User: The target is Activator of Hsp90 ATPase homologue 1/2-like C-terminal domain-containing protein, from bacteria. Its site mixes aromatic and aliphatic side chains with glutamates and exposed backbone. How can a 63-residue minibinder cover the greasy surface while satisfying those polar groups?

Target sequence: MQTIYHDLIINVSREKVFEAVSTPQGLNNWWTLHCKGKPGLNEKYNLYFGEGYDWFASLSKFDENEAIEFSMTDAMEEWLPTSFGFILKQENGDRTSVQFYHKNWNEVSQEFRIASYCWANLLRELKQYLEKGIITPFEDRN

Starting binder: MDFSKLSKNPMMLLFPYYKVKRSGGKGGERERLIEFLRRVIADENASEVSREVARQVLELALR

A model of the two together, with the target as the first chain:
């Protein structure tokens, strides 16, 4: 089993980071086209990216403002056994240490490597959204 | 399959590859995916990240 890891600092409170990665409105501002779900352990999410392009997950970890994990329940075959999550630690001031992971990959495949690169870009967009208030409409994301 | 409506967002470039792989590329889907990825690579309005992901996904599609 292999895990993608990314660490970053986001210069806002962990409550704001947690809202952005846990709520449908938050997820829509940087990642999904139209998310359905609500925060809470075992709650089910539809991560919708367009007709024929949606994933389903359940929250396998939920510690408010500290940690959240999405375990895939219906996605492409390569992602089905996987889970991704965020661990948040308050730094001094309005700074949050974010540890991102995407675990349970079968191997370090080319798909794994491409996904890792895509996650790094998406996490940078999350940081820009939270720190600078930049929201790029889904259809304009390049 | 019509890929022209998909965002050029880097993560969105993986989704059509997975769909074509799952279907076995029937009905010319693999060839249309390859053509789409080549268009993204050549698109001056796509970000460098999206162009790089398209190159890597193209390598997967060509295997």
């Amino acid at each position: 089993m292999q895990t993608i890891y990314h660490d970053l600092i986001i210069n806002v409170s962990r409550e704001k980071v947690f809202e952005a990665v846990s709520t449908p409105q938050g997820l829509n501002n940087w990642w999904t086209l139209h998310c359905k779900g609500k925060p809470g352990l075992n709650e089910k999410y539809n991560l919708y990216f367009g007709e024929g392009y949606d994933w389903f997950a359940s929250l396998s970890k939920f510690d408010e403002n500290e940690a959240i994990e999405f375990s895939m329940t219906d996605a492409m075959e390569e992602w089905l056994p996987t889970s991704f999550g965020f661990i948040l630690k308050q730094e001094n001031g309005d700074r949050t240490s974010v540890q991102f992971y995407h675990k349970n990959w079968n191997e370090v495949s080319q798909e794994f490597r491409i996904a890792s690169y895509c996650w790094a870009n998406l996490l940078r967009e999350l940081k820009q959204y939270l720190e600078k208030g930049i929201i790029t409409p889904f259809e304009d994301r390049n | 399959m019509d890929f022209s409506k998909l965002s050029k967002n880097p993560m969105m470039l993986l989704f059509p590859y997975y769909k074509v792989k799952r279907s076995g590329g029937k009905g010319g889907e693999r060839e249309r995916l390859i053509e789409f990825l080549r268009r993204v690579i050549a698109d001056e309005n796509a970000s460098e990240v999206s162009r790089e992901v398209a190159r890597q996904v193209l390598e997967l599609a060509l295997r």

Reply: The starting binder sets M11, M12, L14 and F15 of helix 1 against hydrophobic target residues, while its K21 pairs with target E78 and E111. Helix 3 lies along target I114 and Y117, and binder loops hydrogen-bond to the target's tail. Every structure here is computed, and each gain, loss or lack of change is an estimate rather than a measurement.

User: What does M1F/Y17H/V57E do?

Reply: This mutant is predicted to bind far worse than the start. Binder Y17 originally hydrogen-bonds to target E111, V57 rests on target I114, and M1 grazes target Y53. Placing a charge beside I114 may be costly, but the mutant cannot be positioned reliably, so its contacts are unknown.

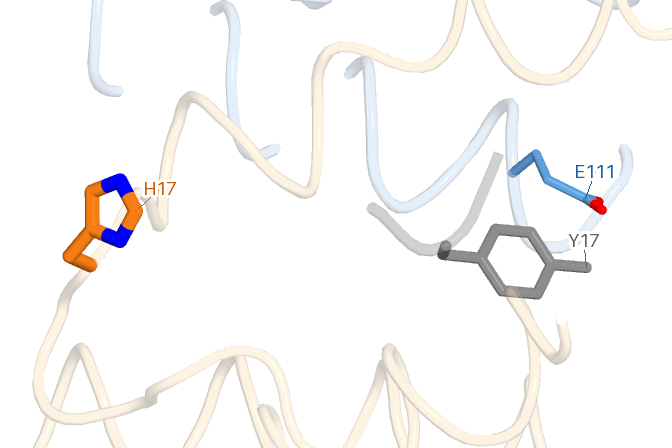
Y17H near target E111, with the mutant overlaid on the earlier pose, the old side chain gray, the new one orange and the target blue. Throughout, dashed lines are the polar contacts of just the one model drawn; the text goes by what most predictions agree on, which may be fewer bonds.

User: And R22M/V49T?

Reply: Predicted binding is about unchanged, so the start remains the running best. Binder M22 reaches target M76, where arginine only brushes target A75. Threonine, similar in shape to valine, keeps position 49 against target Y117 and N121.

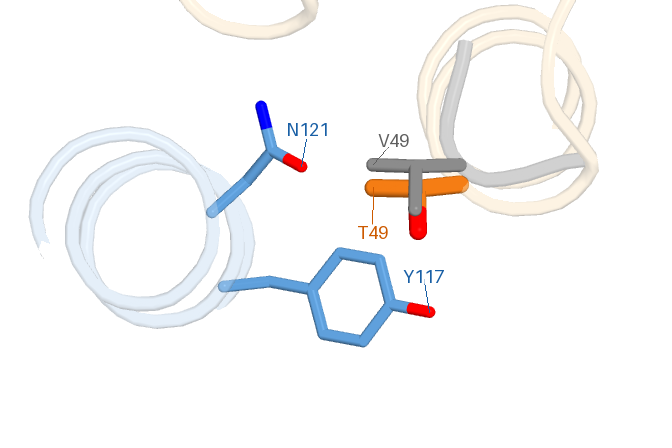
V49T beside target Y117 and N121.

User: How about S7P/Y18K/V57I?

Reply: It is a far poorer predicted binder. Binder P7 loses serine's hydrogen bonds to the backbone of target F138 and R141. K18 forms salt bridges with target E78 and E111 but gives up tyrosine's contact with M76 and W79, and I57 scarcely reaches target I114. The whole binder shifts, and no single swap can be blamed.

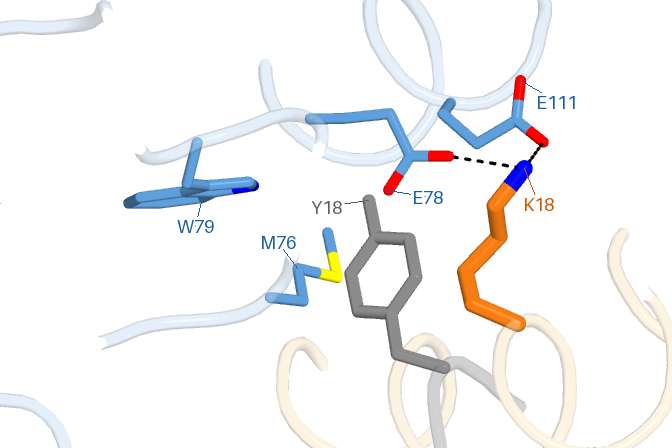
Y18K among target M76, E78, W79 and E111.

User: What happens with M11F/S50A?

Reply: It is predicted to bind about as well as the start and is not kept. Binder F11 retains methionine's contacts with target W79, C118, W119 and L122 and adds W31 and W55. A50 lacks the hydroxyl that bonds to the backbone of target N142, so a gain and a loss may cancel.

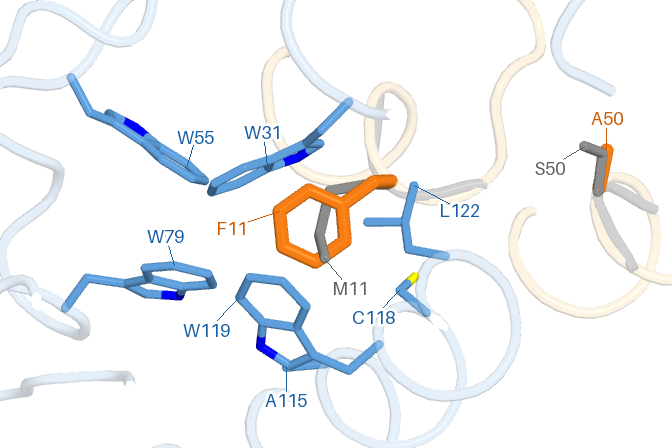
M11F/S50A with target W31, W55, W79, C118, W119 and L122.

User: And N9T/M11F?

Reply: This pair is expected to help, and it becomes the running best. Binder F11 sits among the same target residues as methionine, plus A115, while F15 gains target W79. T9 stays against target R141 but loses asparagine's backbone hydrogen bond. The larger ring plausibly fills the aromatic pocket better, though neither swap is tested alone.

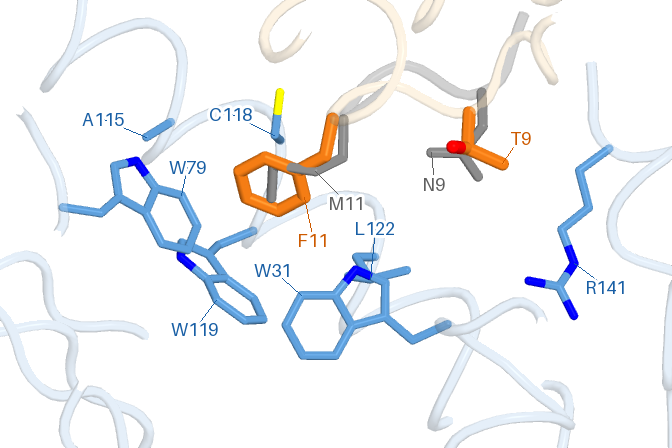
N9T/M11F with target W79, A115, C118, W119, L122 and R141.

User: What about T9N/V49T/Q56L?

Reply: The mutant is predicted to bind worse than the running best. Binder N9 recovers its backbone bond to target R141, T49 touches target Y117 as well as N121, and L56 replaces glutamine against target I114. Meanwhile, binder P10, F11 and M12 lose target C118, A115 and Y53 respectively, which may outweigh the recovered bond.

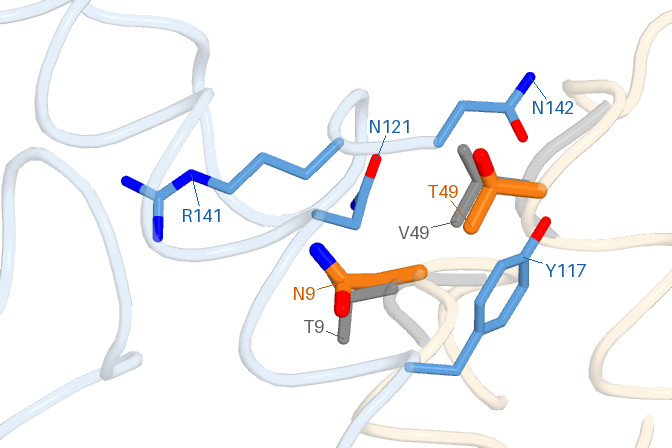
V49T and T9N with target Y117, N121, R141 and N142.

User: How does M1H/L6I/V53Y fare?

Reply: It is a poorer predicted binder. The binder's new tyrosine keeps valine's contact with target C118 but trades Y117 for I114, while positions 1 and 6 keep similar contacts. The ring may be too bulky between the helices.

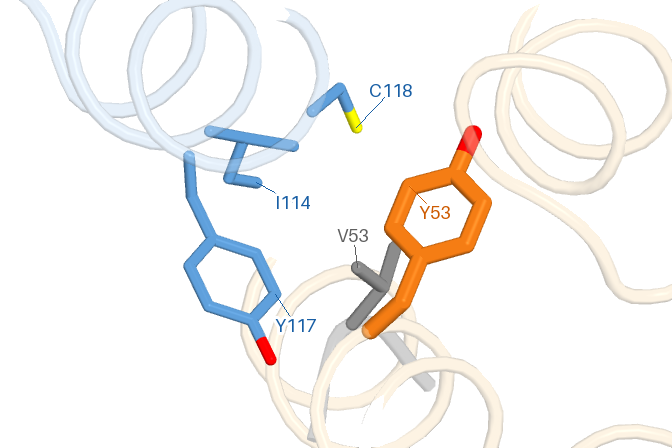
Binder V53Y against target I114, Y117 and C118.

User: What about L14W/S50R?

Reply: These swaps are expected to hurt. Binder W14 extends beyond leucine's partners, target I114 and A115, to M76, W79 and E111, but binder F15 loses M76 and W79. R50 also drops serine's bond to target N142. Tryptophan may simply be taking its neighbor's space.

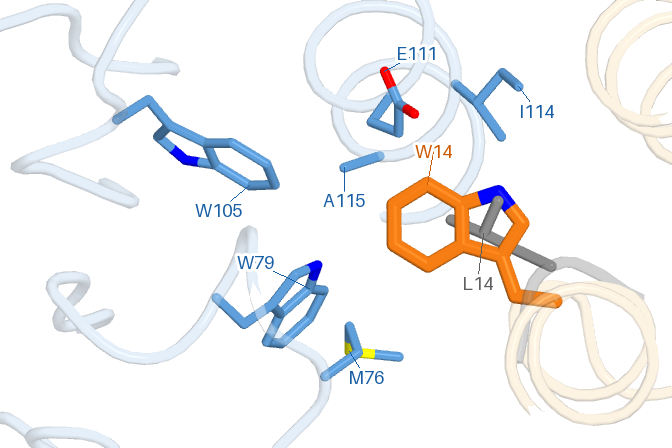
L14W among target M76, W79, E111, I114 and A115.

User: And L6H/F11L/E52R?

Reply: This mutant is predicted to bind worse. Binder L11 touches target W31, W79 and C118 but loses phenylalanine's reach to A115, W119 and L122. H6 and R52 still meet target Y53 and Y117 respectively, so an underfilled pocket is a reasonable suspect.

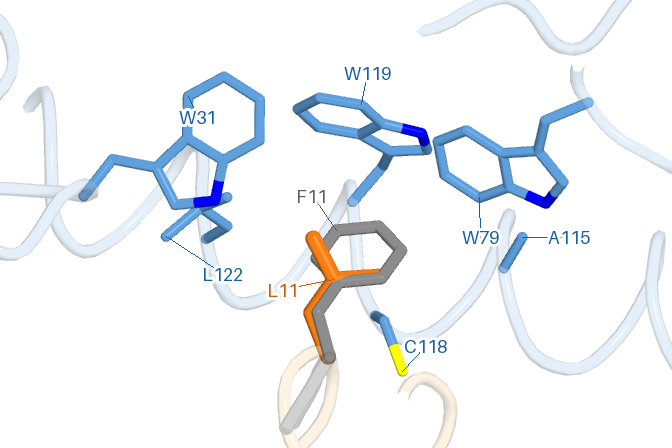
F11L with target W31, W79, A115, C118, W119 and L122.

User: What does M12L/L14Y do?

Reply: It gives a poorer predicted binder. Binder L12 keeps target F49 and F138 but loses Y53. Y14 adds target W79 and a hydrogen bond to the backbone of E111, yet binder F15 again loses target M76 and W79. Both large rings at position 14 thus appear to crowd F15, although each comes with another swap.

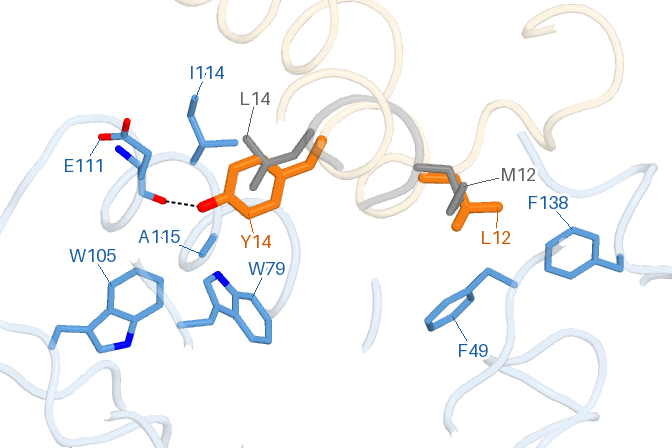
M12L/L14Y with target F49, W79, E111, I114, A115 and F138.

User: How about Y18H/S47Y/S50E?

Reply: The combination is expected to hurt greatly. Binder H18 keeps only target E111, losing M76, E78 and W79. Y47 and E50 touch target N142 without the serines' hydrogen bonds, and binder N45 loses its bond there too. Loosening both regions together may explain the size of the drop.

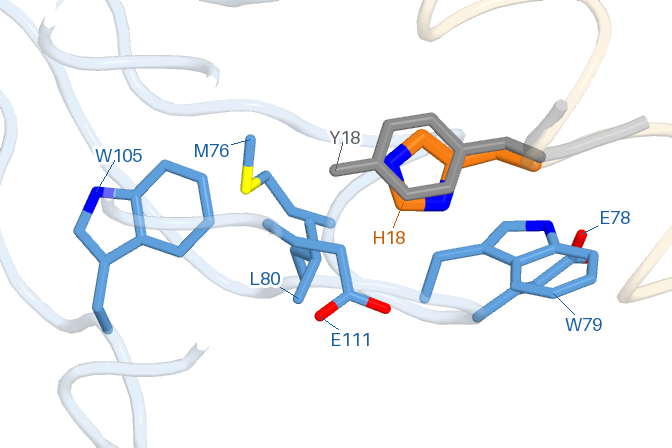
Y18H near target M76, E78, W79 and E111.

User: And P16K/Y17I/L60N?

Reply: It is predicted to bind worse. Binder N60 hydrogen-bonds to target Q110 and E111 but gives up leucine's contact with I114, which binder V57 also loses. K16 stays against target Y53, and I17 loses a glancing contact with target E111. The new polar bonds may not repay the lost hydrophobic cover.

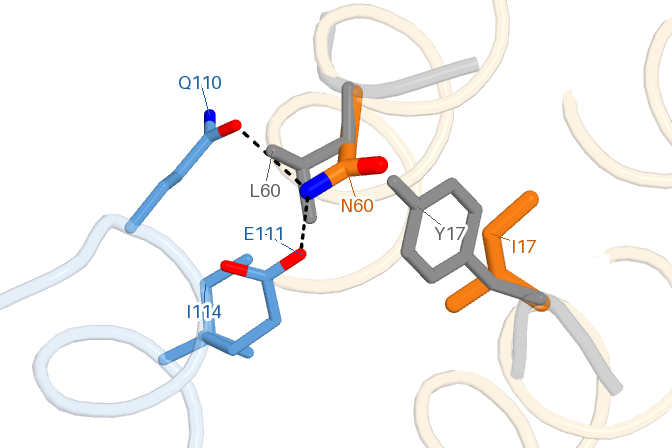
L60N and Y17I with target Q110, E111 and I114.

User: What happens with F3L/P16A?

Reply: This is a far better predicted binder, and both swaps join N9T/M11F in the running best. Binder L3 loses phenylalanine's faint contact with target Y53, and A16 only skims that ring where proline rests on it. Binder T9 and S47 settle against target N142. The contacts do not explain so large a gain. Alanine may steady helix 1 by restoring the backbone NH that proline lacks.

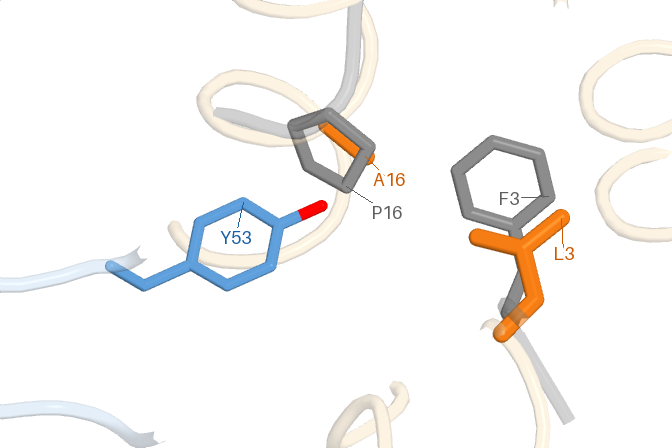
F3L/P16A near target Y53.

User: What about L6G/A46I?

Reply: It is expected to make little difference and is not carried forward. Binder G6 loses leucine's contact with target Y53, and I46, like alanine, hardly reaches target N142. Both loop side chains seem peripheral.

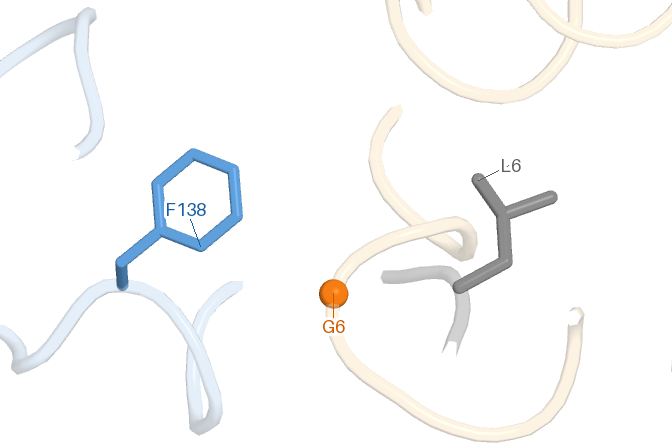
L6G near target F138, with the old binder overlaid on the new pose.

User: And F15Q/S47A?

Reply: The pair is expected to hurt. Binder Q15 keeps target Y53 and W55 but loses F49, M76 and W79, and a polar amide probably suits that greasy surface less than a ring. A47 also loses serine's hydrogen bonds to target N142, so either swap could contribute.

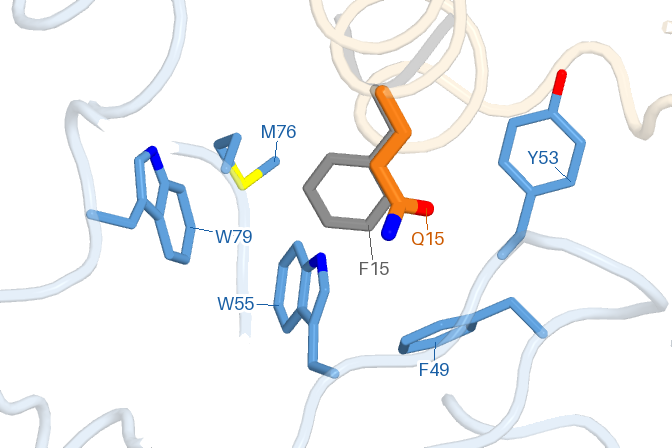
F15Q among target F49, Y53, W55, M76 and W79.

User: How does L3F/L6V/R22E fare?

Reply: It is predicted to bind better and becomes the running best. Binder F3 again grazes target Y53, and V6 keeps leucine's contact with that ring. Position 22 moves from the fringe of target A75 to that of M76 and E77. These small changes offer no clear explanation.

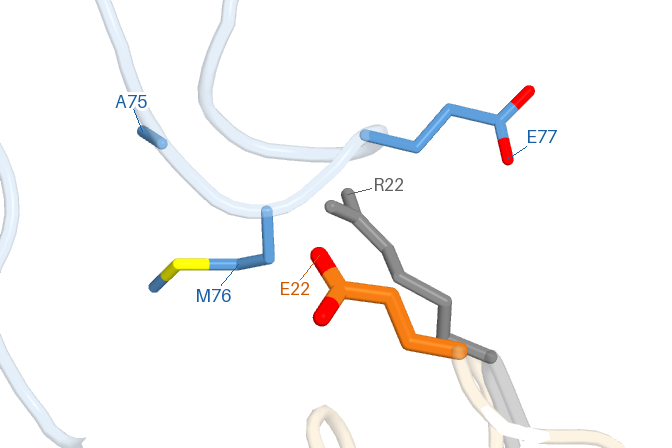
R22E near target A75, M76 and E77.

User: What does Y18E/R63Q do?

Reply: Predicted binding stays about level, so the running best stands. Binder E18 keeps target M76, loses W79 and sits near the like charges of E78 and E111. Q63 loses arginine's hydrogen bond to target Q110. A new bond from binder E22 to the backbone of target E77 may compensate, but the tolerance is largely unexplained. It cautions against blaming the earlier large drops on losing Y18 alone.

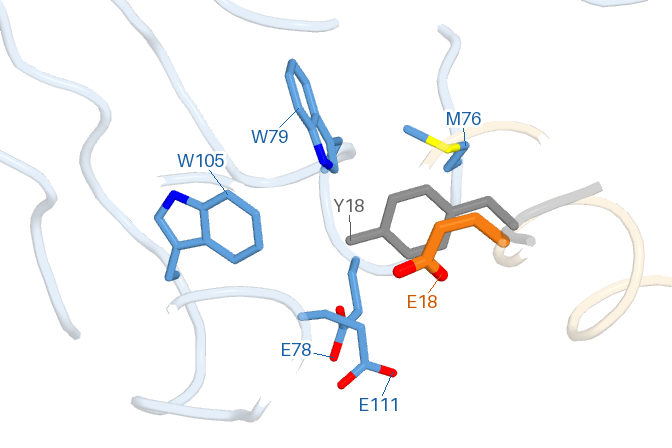
Y18E with target M76, E78, W79 and E111.

User: Which design comes out best overall?

Reply: The one carrying L6V/N9T/M11F/P16A/R22E, with position 3 back to phenylalanine. It is a far better predicted binder than the start, and its interface is modelled with confidence.

Final binder: MDFSKVSKTPFMLLFAYYKVKESGGKGGERERLIEFLRRVIADENASEVSREVARQVLELALR

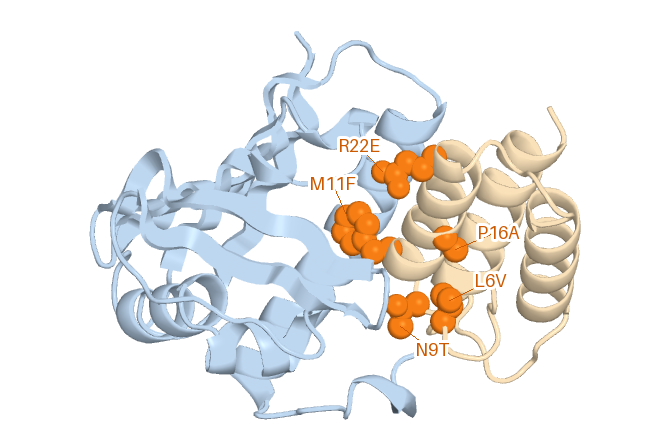
The final complex, with the target pale blue, the binder pale orange and side chains that differ from the start as orange spheres.

User: So what does this target want from a binder?

Reply: The predictions favor a closely fitted hydrophobic face on helix 1, though grouped swaps make each preference an inference. That means phenylalanine at binder positions 11 and 15 around target W79, methionine at 12, a moderate side chain such as leucine at 14, and alanine rather than proline at 16.

They also favor aliphatic residues at binder positions 53, 57 and 60 along the target helix bearing I114 and C118, and small hydrogen-bonding residues at 47 and 50 beside target N142. Binder K21 keeps its salt bridges but is never varied, while position 18 is more tolerant than its contacts suggest.

The predictions disfavor large rings at binder positions 14 and 53, smaller or polar replacements for F11 and F15, polar residues at 57 and 60, and bulky ones at 47 and 50. Extra contacts seem worth little when they displace a well-seated neighbor.